The starting design was an 87-residue minibinder that lay with its second helix across two neighbouring stretches of the target, a bacterial BAG domain-containing protein.

Target sequence: MALLPAPGWSNLPACSTLRAMAGKLSPRAQAKLATLKAATDKVHHVHGLVERYAAVRDPQQAQQLNQPLKRAFRQLKVDLLVEGLDTMSELAGSMEIAAGRGGSRRQKIRILREGVGSLRFQIEQAQRNVVAEDEAEAEREKREAERQAEQKEDD

Starting design: SFEDYLNKIEKQAMSLNTADDFADYVNAALEFAEDELSDEQLEKLIRRLAKVGKKILGLSPKQFKKMALAGGGLSSRIRRIIRKALA

Modelled complex:
Amino acid sequence: MALLPAPGWSNLPACSTLRAMAGKLSPRAQAKLATLKAATDKVHHVHGLVERYAAVRDPQQAQQLNQPLKRAFRQLKVDLLVEGLDTMSELAGSMEIAAGRGGSRRQKIRILREGVGSLRFQIEQAQRNVVAEDEAEAEREKREAERQAEQKEDD
Amino acid sequence: SFEDYLNKIEKQAMSLNTADDFADYVNAALEFAEDELSDEQLEKLIRRLAKVGKKILGLSPKQFKKMALAGGGLSSRIRRIIRKALA
């Protein structure tokens, strides 16, 4: 009797689903998912900086993180734009502006956390769309191959 | 010492160049000081920060008060002390 390993299941279904499906997907879909995985990693990095900002308890250290936060969101905006993720790039640009806004540390933390959550949600939706589009394409190709095979048999 | 603390805060705030950075600093400084300072000490801190705002940004006491009260996340205690210190 083999003991099955405890599931290493992420509560992020898209992550484990994507790994299981990668070997069944077209090369084009695999490339798109790799791009979205890289985008997830960049969002995770920026989220870490937001949480560092939220954790500081020194007013000088908090102020000194404003520019790193702005730069991180500006870089994220650029990276997402290069990858064709325009809506997500615009959100990152909005977060850059929010990171520079003065007057309310707690409100800034809330806005930046919400923006990171929205970015993660949008990436996860894009990953699901890539898989759905690839499955639809594979079905269309299967039906066309069956049609062509039937035509040749009659010949 | 409290005076050393005020001198440190003043030095740090004097290094700031923009209204947004100063407003962020003031908001954070008041938030973090609330649990550690008496009402009298908070009044002195607020007056010292207002002095810096005048020096680096030309803020009147009324302008500084408006900026500080606009900051989110400040307790009713801090807001009352701001109004008292800059009445």
């Amino acid at each position: 009797m083999a003991l099955l390993p405890a599931p290493g299941w992420s509560n992020l279904p898209a992550c484990s689903t994507l790994r299981a499906m990668a070997g069944k997907l077209s090369p084009r879909a695999q490339a798109k998912l790799a791009t979205l995985k890289a985008a997830t990693d960049k969002v995770h990095h920026v989220h870490g900086l937001v949480e560092r900002y939220a954790a500081v308890r020194d007013p000088q250290q908090a102020q000194q993180l404003n520019q790193p936060l702005k730069r991180a969101f500006r870089q994220l905006k650029v990276d997402l734009l290069v990858e064709g993720l325009d809506t997500m790039s615009e959100l990152a640009g909005s977060m850059e502006i929010a990171a520079g806004r003065g007057g309310s540390r707690r409100q800034k933390i809330r806005i930046l956390r919400e923006g990171v959550g929205s970015l993660r949600f949008q990436i996860e939706q894009a990953q699901r769309n890539v898989v759905a589009e690839d499955e639809a394409e594979a079905e269309r190709e299967k039906r066309e191959a069956e049609r062509q095979a039937e035509q040749k048999e009659d010949d | 010492s409290f005076e050393d603390y005020l001198n440190k805060i003043e030095k740090q705030a004097m290094s700031l160049n923009t209204a947004d950075d100063f407003a962020d600093y003031v908001n954070a400084a008041l938030e973090f000081a609330e649990d550690e300072l008496s009402d009298e000490q908070l009044e002195k801190l607020i007056r010292r920060l207002a002095k810096v705002g005048k020096k680096i940004l030309g803020l009147s006491p009324k302008q500084f008060k408006k900026m500080a009260l606009a900051g989110g996340g400040l307790s009713s205690r801090i807001r009352r002390i701001i109004r008292k210190a800059l009445a």

Binder Y25, A28, A29 and F32 gathered around target P59, at the start of a helix. Binder D24 and N27 held the target's G102–S104 loop, and binder E31 paired with target R105 and R106. All structures and changes in binding described here were computed, and none was checked by experiment. Below, residues belong to the binder unless assigned to the target.

The first variant was E31D+F32M+G71S. E31 had formed salt bridges with the two target arginines, F32 had rested on target R57, D58, P59 and R105, and G71 had grazed target G103 and S104. The combination was a probable improvement and became the working design. D31 kept both salt bridges, S71 settled against target G103, and M32 added contact with target V56 and a backbone hydrogen bond to target R57. Flexible methionine may fit this surface better than a rigid ring, but no substitution could be credited individually.

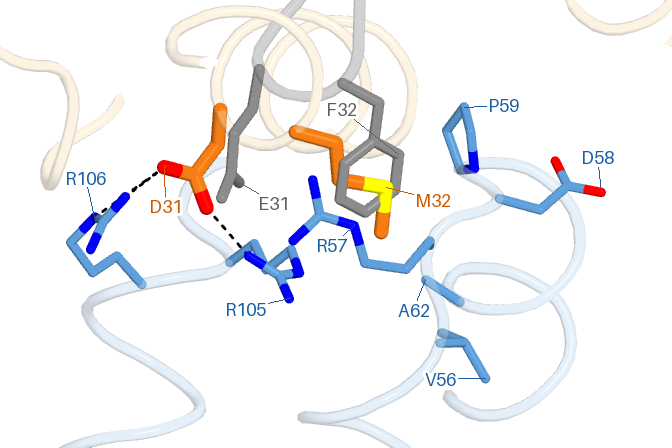
F32M and E31D near target V56–P59, R105 and R106, with old side chains gray, new ones orange and target residues blue. Only one of the repeated predictions is pictured each time, with dashes for its possible hydrogen bonds; the text goes by what most predictions agree on, which may be fewer bonds.

A29R replaced a methyl group lying against target P59. The variant was expected to bind far less tightly than the working design. No reliable bound arrangement emerged, possibly because a long, charged side chain could not fit so close to the proline.

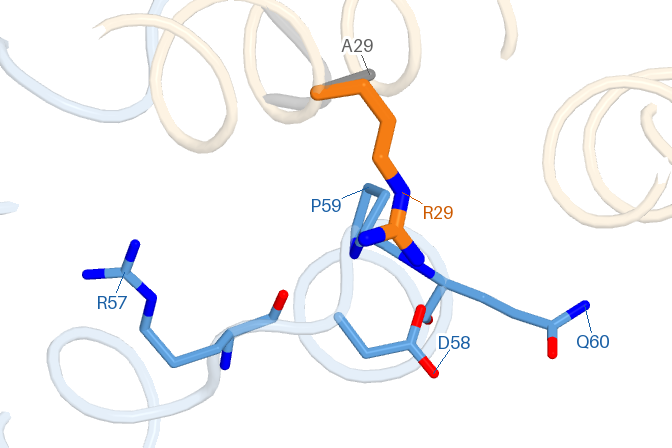
A29R laid onto the earlier design's pose, beside target R57–Q60.

S15T altered a first-helix residue that only brushed target Q60. It was predicted to destabilize binding. T15 remained just as marginal, while D21 lost a backbone hydrogen bond to target Q63. The branched side chain may have nudged the neighbouring structure.

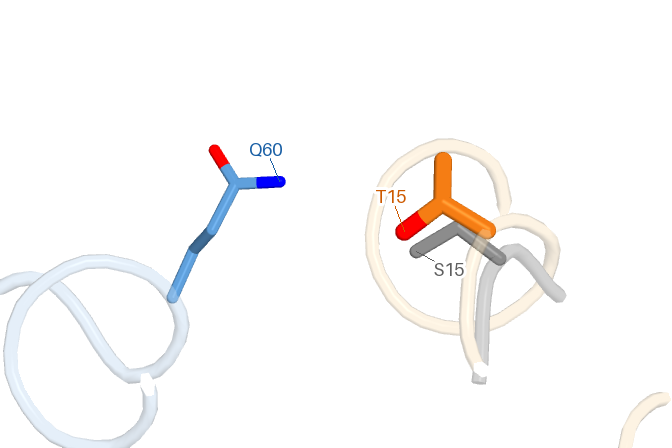
S15T beside target Q60.

E36D shortened an acidic residue in faint contact with target R57. The modelled variant bound more tightly and became the working design. D36 still only skimmed that arginine, so the contacts did not explain the gain.

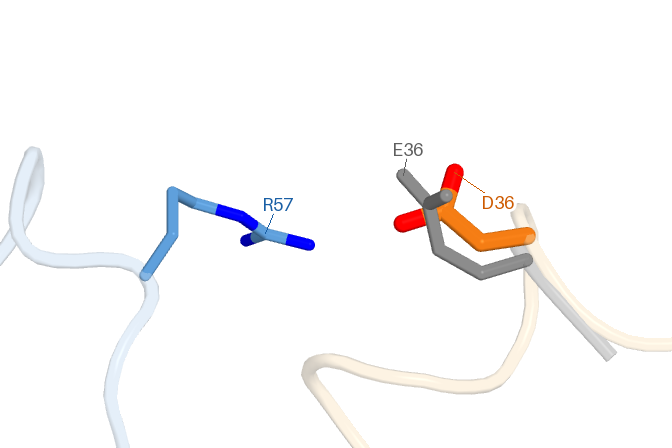
E36D beside target R57.

N17T changed a loop residue with no stable target contact. It was likely neutral for binding and was not kept. T17 also stayed clear of the target, consistent with the lack of effect.

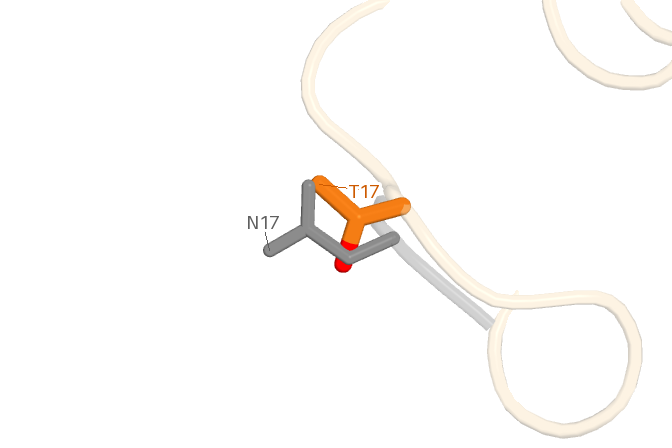
N17T, with no target residue near enough to draw.

D31E+M32F+S71G restored three starting residues while retaining D36. D31 had paired with target R105 and R106, M32 had covered target V56–P59 and R105, and S71 had hydrogen-bonded to the backbone of target G103. The reversal was a probable impairment. The salt bridges survived, but position 32 lost target V56 and its backbone bond to target R57, and position 71 lost its hydrogen bond. This supported the earlier trio as a group without separating its members.

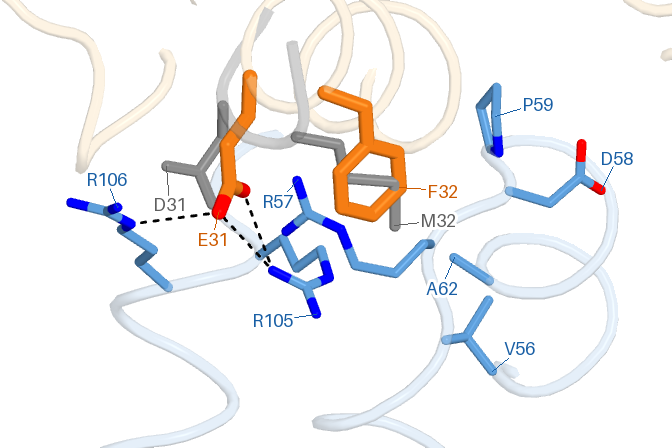
M32F and D31E near target V56–P59, R105 and R106.

M32H replaced the methionine lying across target V56–P59 and R105. Predicted binding was far weaker than for the working design. The variant found no dependable pose. Since phenylalanine had been accommodated here, histidine's polarity was a likelier cause than its ring.

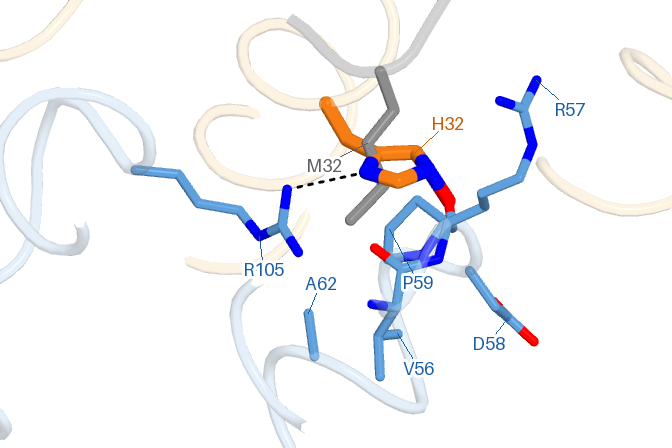
M32H near target V56–P59 and R105.

N27K removed an amide that hydrogen-bonded to the backbone of target G103 and R105 and lay against target G103 and S104. The substitution was computed to be strongly destabilizing for binding. K27 touched only target G103, D24 lost its hold on the same loop, and new salt bridges elsewhere did not compensate. Lysine probably could not reproduce the short amide's bonding geometry, and it brought positive charge near the target arginines.

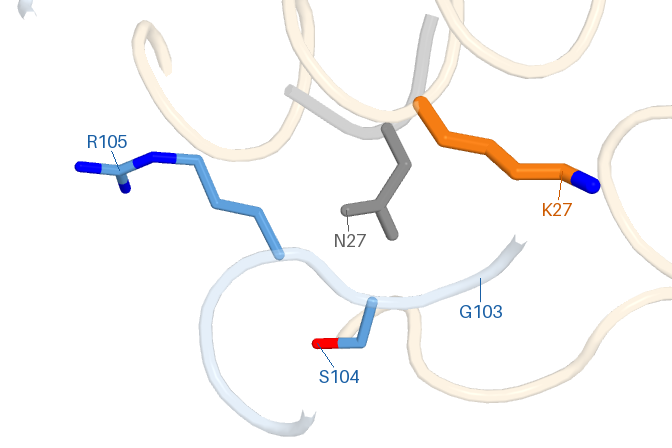
N27K beside target G103, S104 and R105.

A28L enlarged a residue that had touched only target P59. The resulting sequence was predicted to bind more tightly and became the working design. L28 reached target A62, Q63 and R105 as well as the proline, although Y25 lost contact with target Q60. Leucine apparently filled space that alanine had left between the two target stretches.

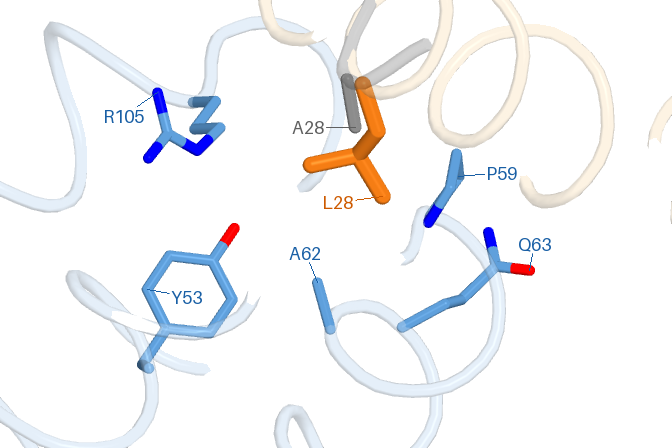
A28L among target Y53, P59, A62, Q63 and R105.

N27W put a large aromatic group in place of the asparagine bonded to the backbone of target G103 and R105. It was likely detrimental to binding. W27 lay against target G102 and G103, but both hydrogen bonds disappeared, as did the one from D24 to target G103. As with lysine, extra bulk seemed a poor exchange for well-placed polar bonds.

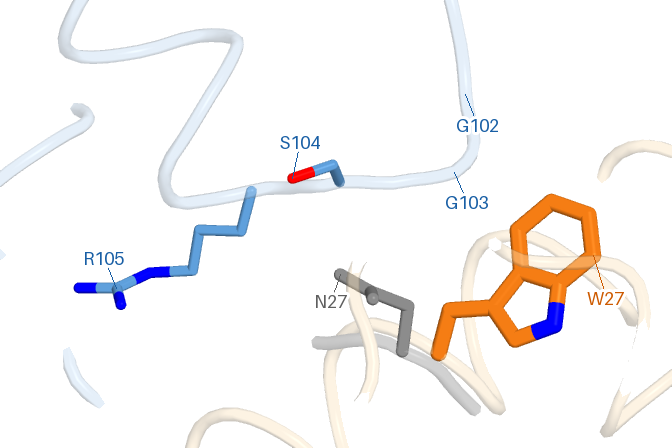
N27W beside target G102–R105.

D21E lengthened a residue joined to target Q63 by a backbone hydrogen bond. The predicted effect was negligible, and the working design stood. E21 kept the bond, which presumably depended little on side-chain length.

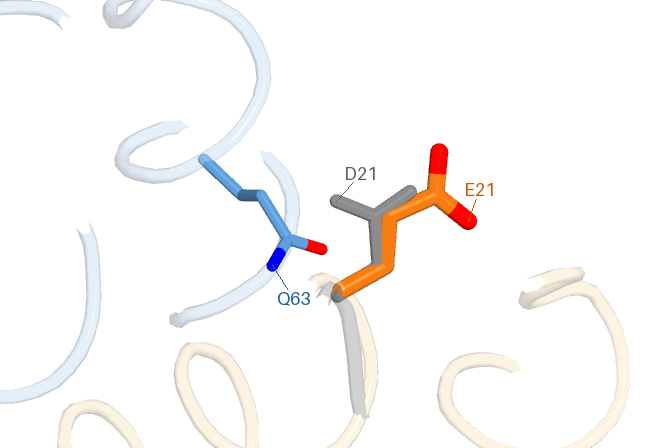
D21E beside target Q63.

D35Q removed a charge from a second-helix position lacking persistent target contact. The variant was expected to bind about as well as the working design and was not adopted. Q35 likewise found no steady partner, suggesting that this charge mattered little.

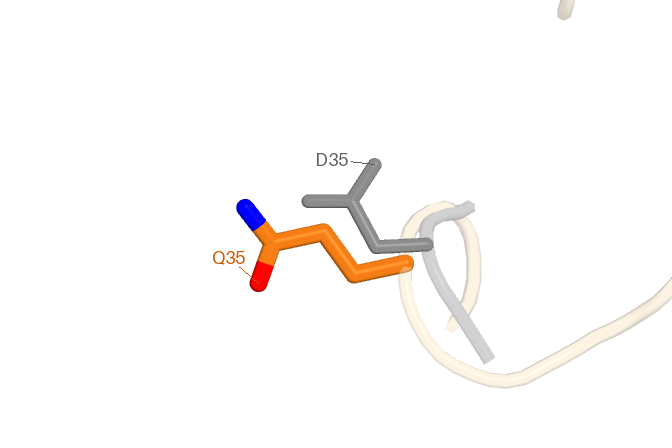
D35Q, with no target residue within drawing range.

N17T+A19I+K65E changed residues in a loop, the second helix and the fourth helix, none consistently touching the target. Together they were predicted to destabilize binding. The new residues made no lasting contacts either, yet D24 and N27 both lost their hydrogen bonds to the backbone of target G103. The effect was presumably indirect, and its source was unclear.

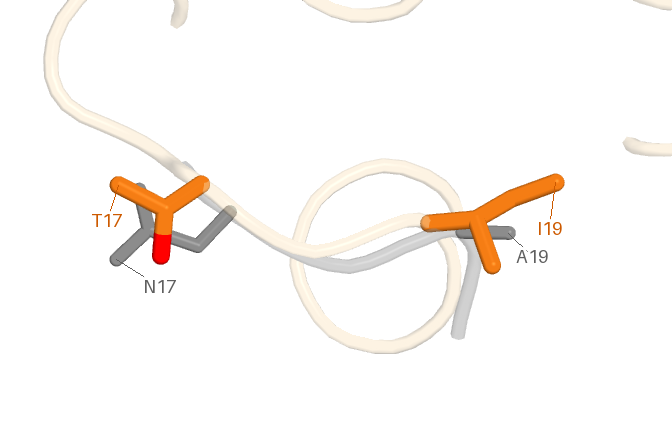
N17T and A19I from N17T+A19I+K65E, with no target residue close enough to show.

N17T+A19I+D35Q also combined positions without steady target contacts. This sequence bound with about the same computed tightness and was set aside. All three new side chains stayed out of the interface. Tolerance of N17T and A19I here cast suspicion on K65E in the preceding variant, although that charge reversal was never tested alone.

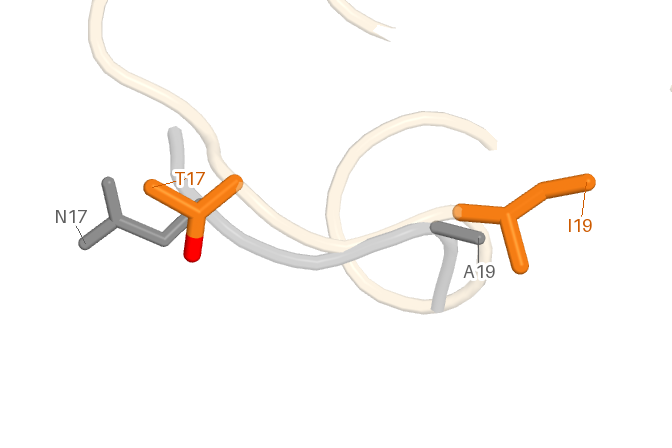
N17T and A19I from N17T+A19I+D35Q, with no target residue nearby.

N17T+A19I+Q63E joined the same pair to a change at the binder's own Q63, in the fourth helix; none of the three had engaged the target steadily. The set was likely neutral for binding and was not retained. No stable contacts appeared at these positions, so added negative charge on this helix did not seem harmful in itself.

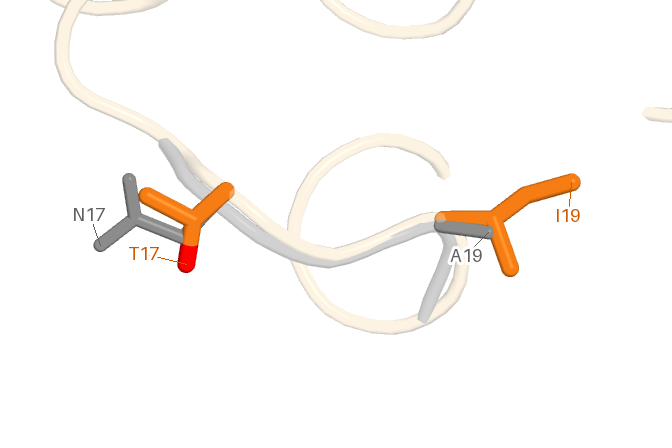
N17T and A19I from N17T+A19I+Q63E, with no target residue near enough to include.

L16W enlarged a loop residue that only grazed target Q63. It was predicted to impair binding severely. W16 pressed against that glutamine, and S15 and Y25 gained contacts, but D24 lost its hydrogen bonds to target Q63 and G103 and its contact with target G102. The bulky ring may have shifted the binder away from the target loop.

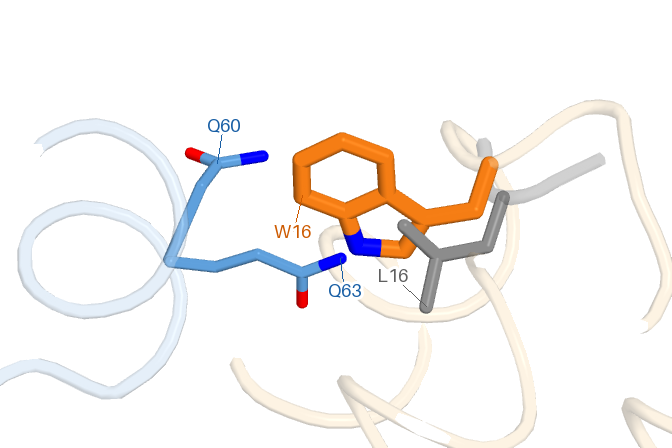
L16W beside target Q60 and Q63.

D24E+A29I+M32E altered three interface residues. D24 had hydrogen-bonded to target Q63, N66 and the G103 backbone, A29 had touched target P59, and M32 had covered target R57–P59 and R105. The variant was expected to bind far more weakly than the working design. It had no credible bound pose. A longer acid at 24, crowding at 29 or charge on the packing surface at 32 could each have contributed.

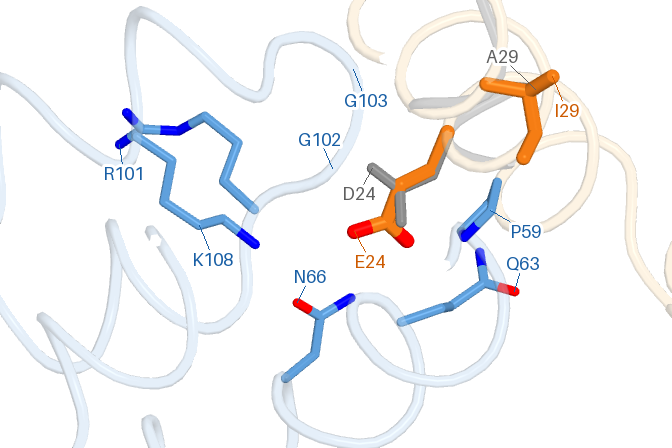
D24E and A29I laid onto the earlier design's pose, near target P59, Q63, N66, G102, G103 and K108.

L28D placed an acid where leucine had nestled among target P59, A62, Q63 and R105. It was computed to be strongly destabilizing for binding. D28 retained only target R105, while D24 and N27 each lost a hydrogen bond. With leucine favored over alanine and aspartate well behind leucine, this site appeared to need nonpolar bulk despite the adjacent arginine.

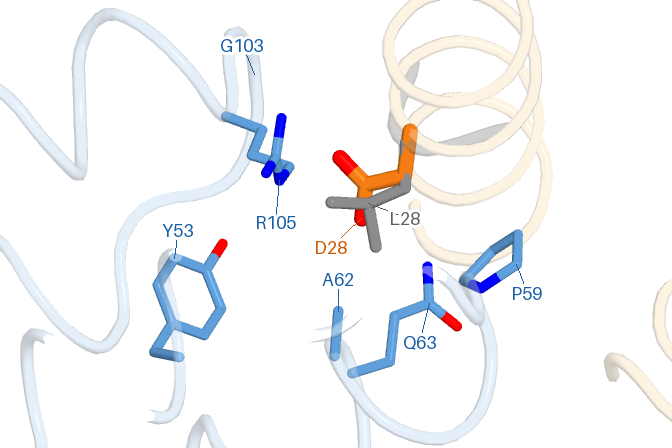
L28D among target Y53, P59, A62, Q63, G103 and R105.

The best design overall carried A28L+E31D+F32M+E36D+G71S. It had a confidently modelled interface and was predicted to bind far better than the starting design.

Final design: SFEDYLNKIEKQAMSLNTADDFADYVNLALDMAEDDLSDEQLEKLIRRLAKVGKKILGLSPKQFKKMALASGGLSSRIRRIIRKALA

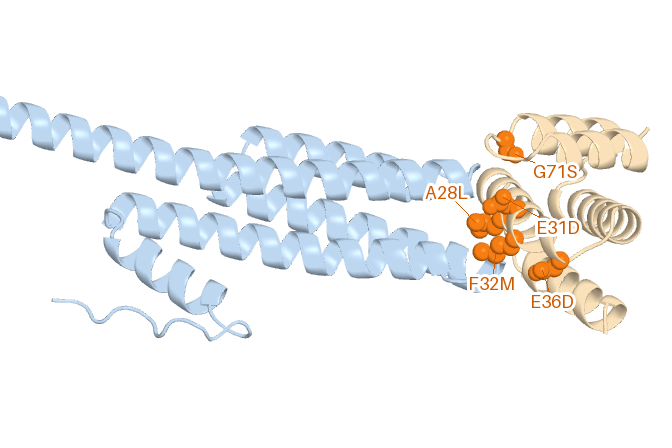
The whole final complex, with the target pale blue, the binder pale orange and side chains that differ from the start as orange spheres.

The predictions favored a second helix that enclosed target P59 in nonpolar side chains: leucine at 28, a small alanine at 29 and methionine at 32, supported by Y25 and first-helix I9. Beside this patch, they favored short polar residues, D24 and N27, bonded to the target backbone around G103. Acidic D31 and E34 complemented the target's R105–R106 pair, while K8 and Q12 engaged target D58. Aspartate was preferred at 36 for no evident reason, and S71 was supported only alongside D31 and M32.

Positions 17, 19, 21, 35 and 63 tolerated the substitutions tried, though 19 and 63 were changed only in combinations. The predictions argued against polar or charged replacements at 28 and 32, arginine at 29, long or bulky residues at 27, threonine at 15 and tryptophan at 16. Above all, they disfavored gaining contacts elsewhere at the cost of the hydrogen bonds to the target's G103 loop.